Designing a minibinder for a Xanthomonas fragariae tryptophan 2,3-dioxygenase family protein

Target sequence: MPVDKNLRDLEPGIHTDLEGRLTYGGYLRLDRLLSAQQPLSEPAHHDEMLFIIQHQTAELWLKLLAHELRAAVVHLQNDQVWQCRKVLARSKQVLRQPTEHESVLETLTPSEYMGFRDVLG

Starting binder sequence: MSRDDRLAIWRRVMRQLARDIDEQEAPVEDILDNRDEDGVSEEIVEMAEEIAAMLRTVRETFLN

A model of the two together, with the target as the first chain:
Amino acid sequence: MPVDKNLRDLEPGIHTDLEGRLTYGGYLRLDRLLSAQQPLSEPAHHDEMLFIIQHQTAELWLKLLAHELRAAVVHLQNDQVWQCRKVLARSKQVLRQPTEHESVLETLTPSEYMGFRDVLG
Amino acid sequence: MSRDDRLAIWRRVMRQLARDIDEQEAPVEDILDNRDEDGVSEEIVEMAEEIAAMLRTVRETFLN
């Protein structure tokens, strides 16, 4: 990573330590990630946060899956069988994550969902 | 914004990432369509079929 170039774009103290190195939170952009949940219900419905976070995490897992499958196809096209097999094994575990998210949404009753569904359209 | 509009937006967002996954379908199908050519081992075919199965699972789980 061209650290000096990226550091010029960062606000002081939020993403870097005193020596200009990226911090954990700066590398992960936690300021953006943890502020991306914008509930719309009024009055606030407690379960809306579950719906938002469930879908945001599913999107992140699918993004990773696409990244891994693109790499697997490249490995296959280059006859790199061992590397492709390793990436496919990881991809299977990655795919399980958004599939498992369904069980969390199932804790949300139809009545609770209807309490904020109107803000979703 | 109507209820139908918001549902359409949420479905479109989900499909955007799955479309990136589906773009791997063409090179995978190309490998499978050409399995009888030189340099295409049975192991390569197996892996292409496994990728195709994962792509199908994504569509059935998140796009349908």
């Amino acid at each position: 990573m061209p650290v000096d170039k990226n550091l010029r774009d960062l606000e002081p103290g939020i993403h870097t330590d005193l020596e200009g190195r990226l911090t954990y939170g700066g590398y992960l952009r936690l300021d953006r990630l943890l502020s991306a949940q914008q509930p719309l219900s009024e009055p606030a419905h407690h379960d809306e946060m579950l719906f938002i976070i469930q879908h945001q995490t599913a999107e992140l897992w699918l993004k990773l899956l696409a990244h891994e499958l693109r790499a697997a196809v490249v490995h296959l096209q280059n006859d790199q069988v061992w590397q492709c097999r390793k990436v496919l094994a990881r991809s299977k575990q990655v795919l399980r994550q958004p599939t498992e998210h369904e069980s969390v949404l199932e804790t949300l009753t139809p009545s609770e969902y209807m309490g904020f569904r109107d803000v979703l359209g | 914004m109507s209820r139908d509009d918001r549902l359409a937006i949420w479905r479109r967002v989900m499909r955007q990432l799955a479309r990136d996954i589906d773009e791997q379908e063409a090179p995978v199908e190309d490998i499978l369509d050409n399995r009888d050519e030189d340099g295409v081992s049975e192991e390569i075919v197996e892996m292409a079929e496994e990728i195709a199965a994962m792509l199908r699972t994504v569509r059935e789980t998140f796009l349908n």

All structures and outcomes here are computed predictions, and none has been measured.

1. The first variant, R3N with T57W, leaves predicted affinity about the same. In binder helix 1, Arg3 only grazes the target's Asp118 and Gly121, and Asn3 finds no steady partner. In helix 2, Trp57 meets target Leu95 just as Thr57 does, so the larger side chain seems to add little. The starting design remains the current lead.

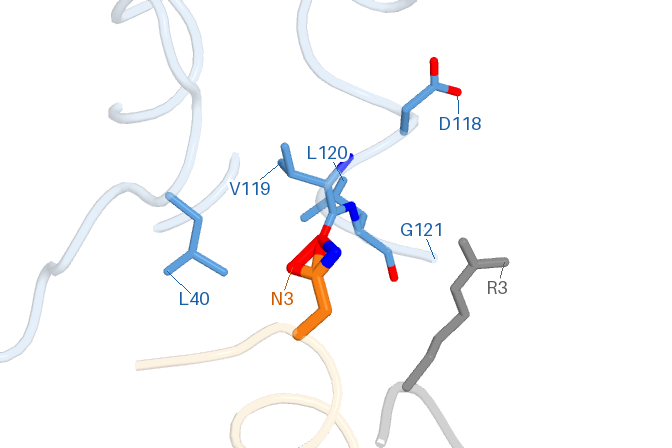
R3N near target Asp118 and Gly121, with the old binder overlaid on the new pose, the old side chain gray, the new one orange and target residues blue. In every panel, a dashed line is a polar contact in that particular model; the text goes by what most predictions agree on, which may be fewer bonds.

2. With I31V, predicted binding is essentially unchanged. Both side chains reach from helix 1 to the target's Leu76, suggesting that this hydrophobic contact can spare a methyl group. The edit is not kept.

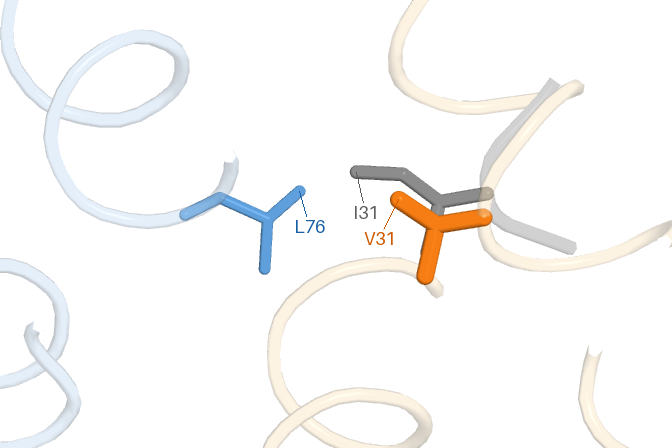
I31V beside target Leu76.

3. I21K is predicted to diminish binding. Ile21, in helix 1, rests against the target's Ala66, whereas the model cannot place the lysine variant with confidence. A plausible reason is the cost of burying a charge on a nonpolar surface.

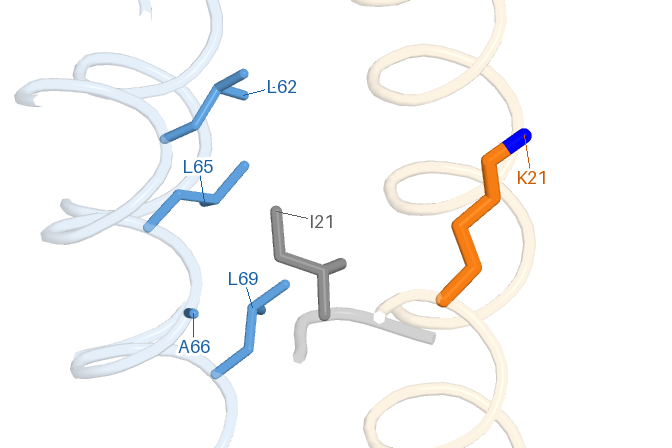
I21K overlaid on the earlier pose, near target Leu62, Ala66 and Leu69.

4. Predicted affinity rises with P27A. Pro27 lies against the target's Val73, while alanine only brushes Val73 and Gln77. Elsewhere, binder Asp20 gains a salt bridge to target Arg70, and binder Ile44 and Ile51 reach target Val81 and Leu76, respectively. Removing proline restores a backbone hydrogen-bond donor, which may let helix 1 settle better. This variant becomes the current lead.

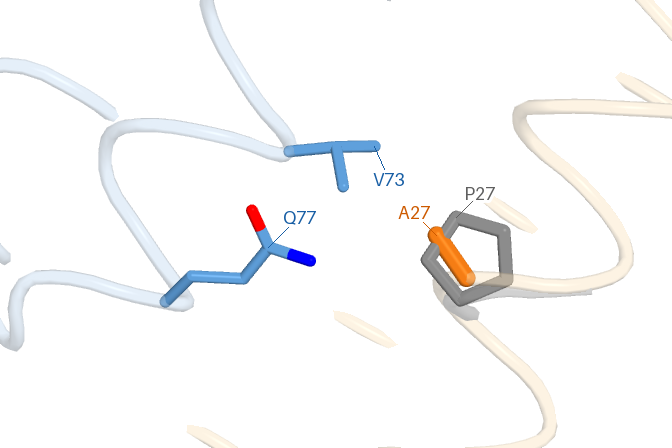
P27A beside target Val73 and Gln77.

5. Combining L7R, M14G, I44T and I51L makes no real difference to predicted affinity. Binder position 7 has no steady contact either way, and Gly14 loses methionine's faint touch on target Glu59. Thr44 trades hydrophobic contact with target Leu76 and Val81 for a hydrogen bond to Asp79, while Leu51 keeps isoleucine's partners. Gains and losses may cancel, and the current lead stays.

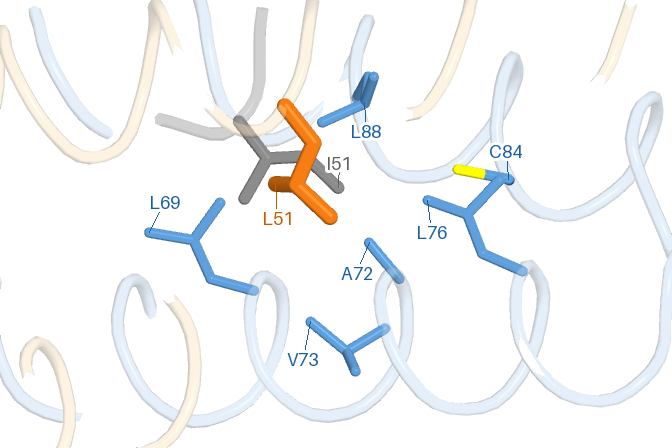
I51L among target Ala72, Val73, Leu76 and Leu88.

6. The variant carrying I9Y, A27F, I44V and M47I is far less likely to bind, by the model. Binder Tyr9 finds no steady partner, and Phe27 presses against target Val73 and Gln77. In helix 2, Val44 loses target Val81, and Ile47 gives up methionine's contacts with target Val81, Cys84 and Leu88. Shorter, branched side chains may underfill this patch, though no edit is tested alone.

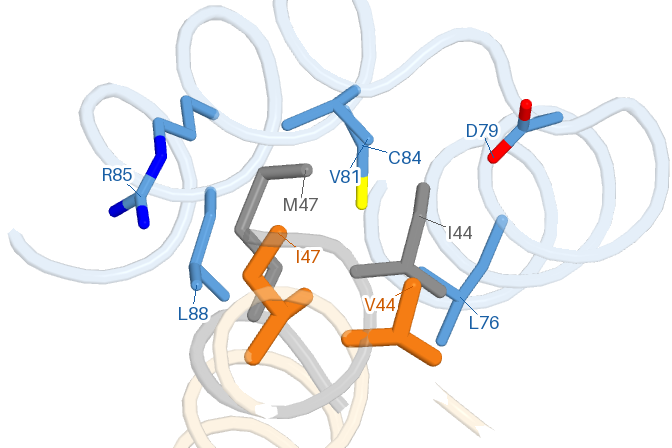
M47I and I44V facing target Leu76, Val81, Cys84 and Leu88.

7. Together, L7R, I9F, M14A and I51L are predicted to boost binding. Where binder Ile9 has no steady contact, phenylalanine nestles among the target's Gln54, His55, Ala58 and Leu105. Nearby, binder Asp5 gains a salt bridge to target Arg117. Arg7 remains unengaged, Ala14 skims target Leu62, and Leu51 keeps most of its position's partners. The ring is a plausible contributor, although this variant cannot isolate it. All four edits enter the current lead.

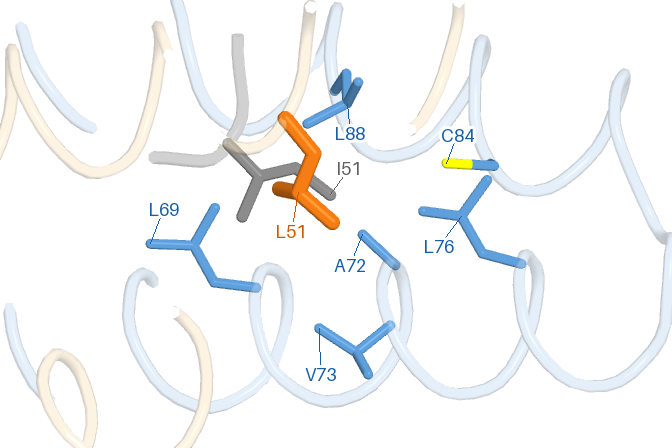
I51L with target Ala72, Val73 and Leu88.

8. Predicted affinity falls with V13F and I44V. Binder Val13 fits against the target's Ala58, Glu59 and Leu62, but phenylalanine only grazes Glu59, perhaps because it is too large for the space. Val44 also loosens isoleucine's hold on target Leu76, Asp79 and Val81. Either edit could be responsible.

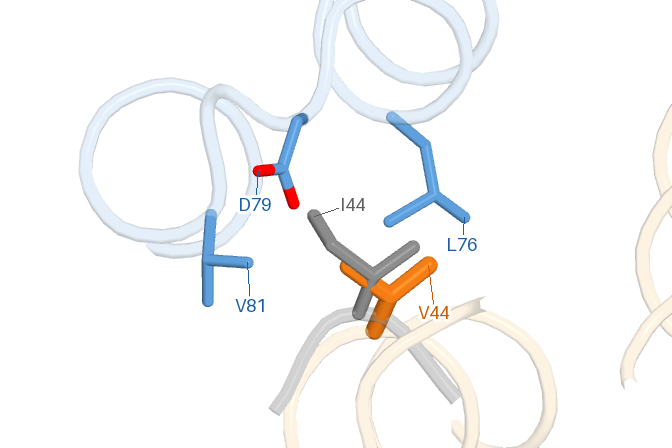
I44V near target Leu76, Asp79 and Val81.

9. V13A with A14G makes the binder less likely to bind, by the model. Ala13 hardly reaches the target's Ala58, Glu59 and Leu62, which valine covers. Gly14 keeps a faint contact with target Leu62, but glycine tends to destabilize helices. The cause may be thinner packing, a floppier helix 1, or both.

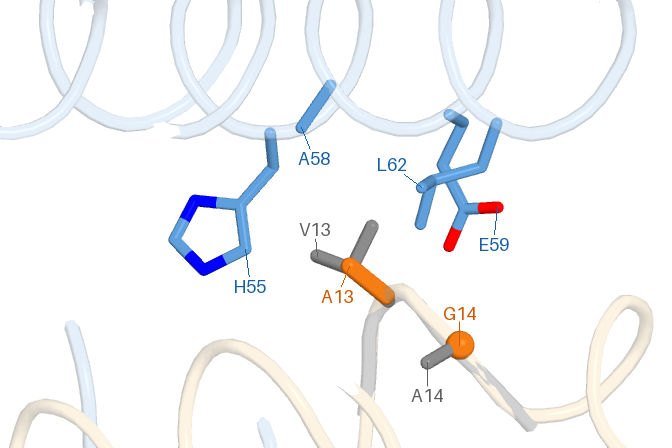
V13A and A14G opposite target Ala58, Glu59 and Leu62.

10. The edits F9E, W10R, D20W and L51I lower predicted affinity, and the pose shifts. Binder Glu9 loses the ring's contacts. Arg10 leaves tryptophan's site around target Leu62, Pro98 and Glu102, bonding to the backbone of Gly121 but approaching the like-charged Arg117. Trp20 lies against target Arg70 without aspartate's salt bridge, while Ile51 regains target Leu76. Replacing both aromatics with charges probably hurts, though the effects are entangled.

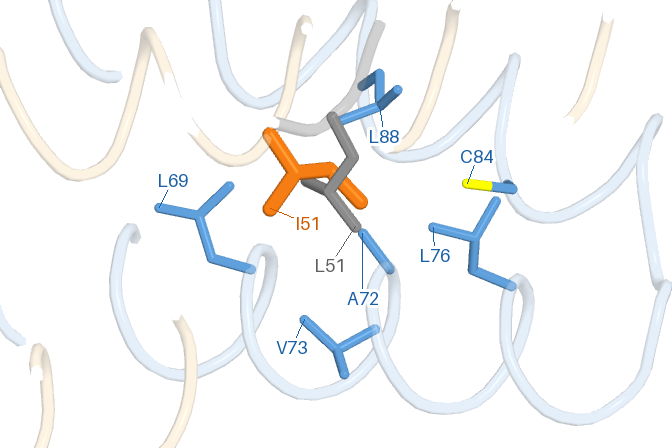
L51I among target Ala72, Val73, Leu76 and Leu88.

11. On its own, F9I is predicted to diminish binding. Isoleucine keeps the target's His55 and reaches its Phe51 and Tyr113, but leaves Gln54, Ala58 and Leu105. This single reversal shows that the model prefers phenylalanine here, perhaps because a flat ring fills the site better than a branched chain.

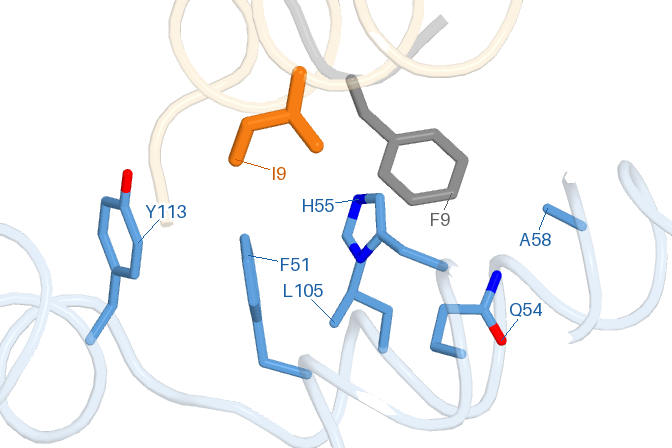
F9I near target Gln54, His55, Ala58 and Leu105.

12. Predicted affinity falls steeply with D20E, A27G, E43P and F62Q. Binder Glu20 preserves the salt bridge to target Arg70, but Pro43 cannot keep glutamate's bridge to target Arg85. Gly27 only brushes target Val73, and Gln62 loses phenylalanine's contact with target Pro98 and Thr99. Glycine and proline may also weaken the helices, so several causes are plausible.

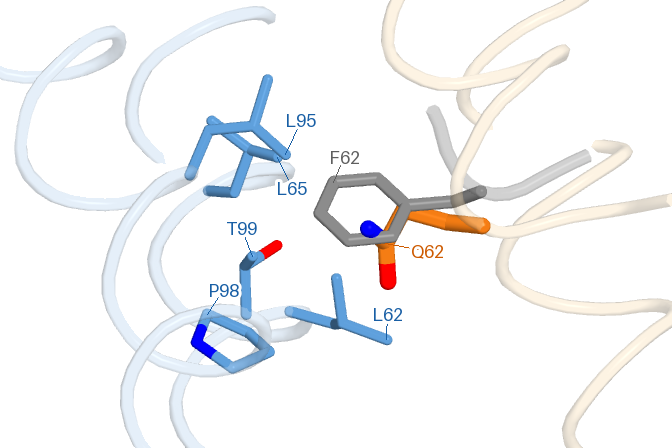
F62Q beside target Leu62, Leu95, Pro98 and Thr99.

13. With M1I, D5N, A27M and A48F, the binder is much less likely to bind, by the model, and it adopts a different pose. Ile1 loses methionine's contacts with target Leu105 and Tyr113, and neutral Asn5 loses aspartate's links to target Tyr113 and Arg117. Met27 now meets target Leu69, while Phe48 meets target Leu76 and Leu88. Lost N-terminal contacts or added bulk could each explain the move.

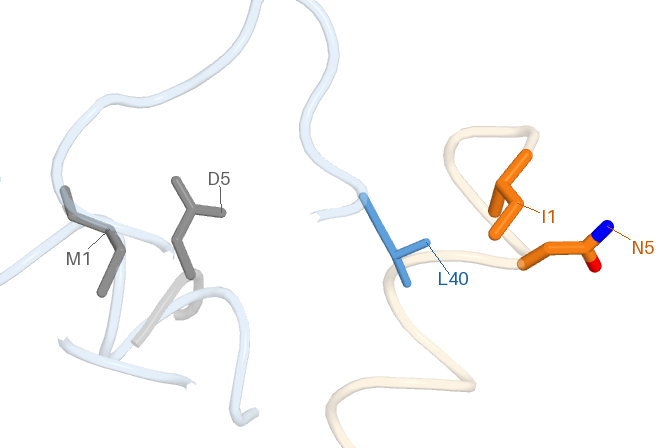
M1I and D5N near target Leu40, with the old binder overlaid on the new pose.

14. The single edit V58F is predicted to diminish binding greatly. Val58, in helix 2, touches the target's Leu65, and phenylalanine reaches the target's Leu62 as well. However, binder Asp20 loses target Ala66, and binder Thr61 loses target Leu95. These changes hardly explain so large a drop, though the ring may crowd a tight space.

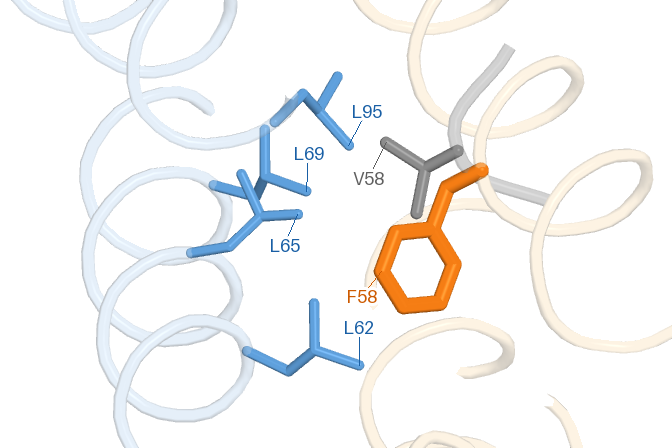
V58F beside target Leu62, Leu65 and Leu95.

15. W10M makes predicted affinity fall. Binder Trp10 spans the target's Ala58, Leu62, Pro98 and Glu102, and hydrogen-bonds to that glutamate. Methionine retains only Ala58, and the bridge from binder Asp5 to target Arg117 disappears too. The site appears to suit a broad ring better than a slim, flexible chain.

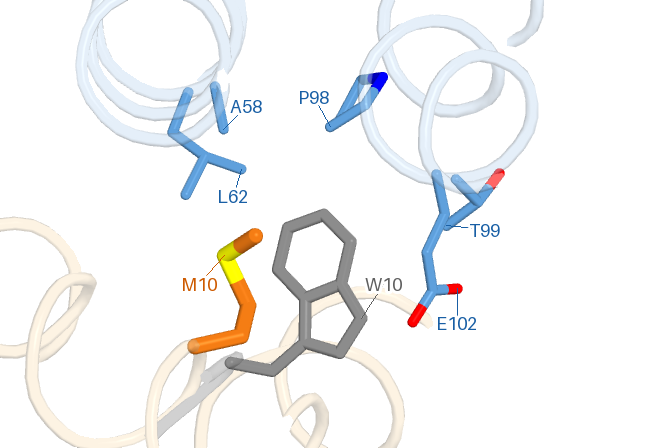
W10M near target Ala58, Leu62, Pro98 and Glu102.

16. The combination of D5E, I31F, E43Q and V58P is far less likely to bind, by the model. No reliable pose emerges, so the new contacts are unknown. In the current lead, these binder positions engage target Tyr113 and Arg117, Leu76, Val81 and Arg85, and Leu65, respectively. Proline within helix 2 is one suspect, since it interrupts backbone hydrogen bonding.

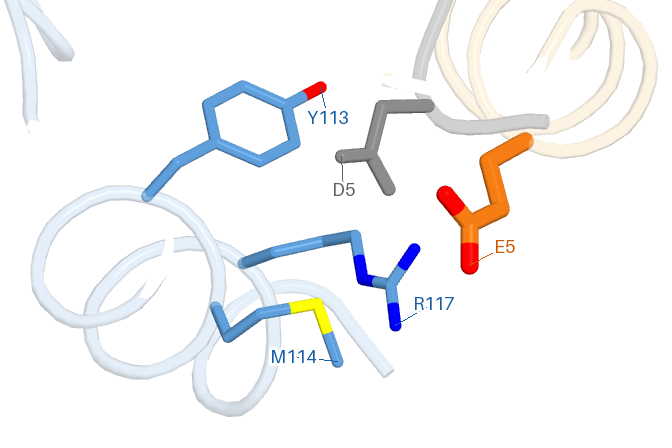
D5E overlaid on the earlier pose, near target Tyr113 and Arg117.

17. F9Y with V28A raises predicted affinity. Binder Tyr9 keeps the ring against the target's His55 and Leu105 and adds a hydrogen bond to Gln54. Position 28 stays peripheral, its light touch moving from target Val73 to Leu76. The hydrogen bond may help, but the edits are not separated, and tyrosine finds no steady partner in variant 6, so context seems to matter. Both edits are kept.

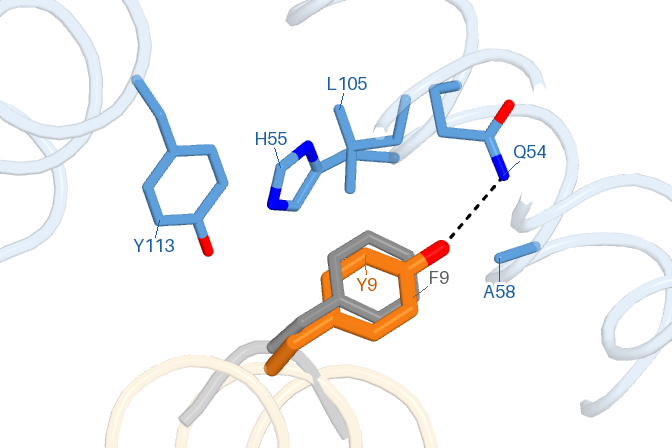
F9Y with target Gln54, His55 and Leu105.

Variant 17 is the best design overall, with a confidently modelled interface and predicted affinity far above the start. It carries L7R, I9Y, M14A, P27A, V28A and I51L.

Final binder sequence: MSRDDRRAYWRRVARQLARDIDEQEAAAEDILDNRDEDGVSEEIVEMAEELAAMLRTVRETFLN

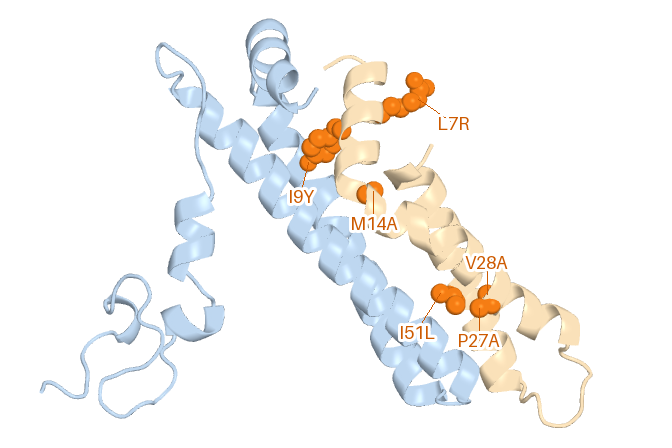
The final complex, with the target pale blue, the binder pale orange and side chains that differ from the start as orange spheres.

Against this target, the predictions favor two helices with well-fitted hydrophobic side chains. In helix 1, they favor an aromatic at binder position 9, by target Gln54 and His55, and tryptophan at 10, by target Leu62 and Pro98. Valine seems to suit position 13, isoleucine is preferred to lysine at 21, and alanine to proline at 27.

In helix 2, binder Ile44, Met47 and Leu51 cover the target surface around Leu76, Val81, Cys84 and Leu88, with leucine and isoleucine both plausible at 51. Binder Val58 is best kept small, and binder Phe62 covers target Leu95 and Pro98. Modelled salt bridges complete the interface, with binder Asp5, Asp20 and Glu46 meeting target Arg117, Arg70 and Arg85, and binder Arg6 meeting target Glu102 and Glu106, though none is tested alone.

The predictions disfavor a positive charge at 21, a bulky ring at 58 and removal of the rings at 9 or 10. Less directly, they caution against shortening the side chains at 44 and 47 or introducing proline or glycine into the helices.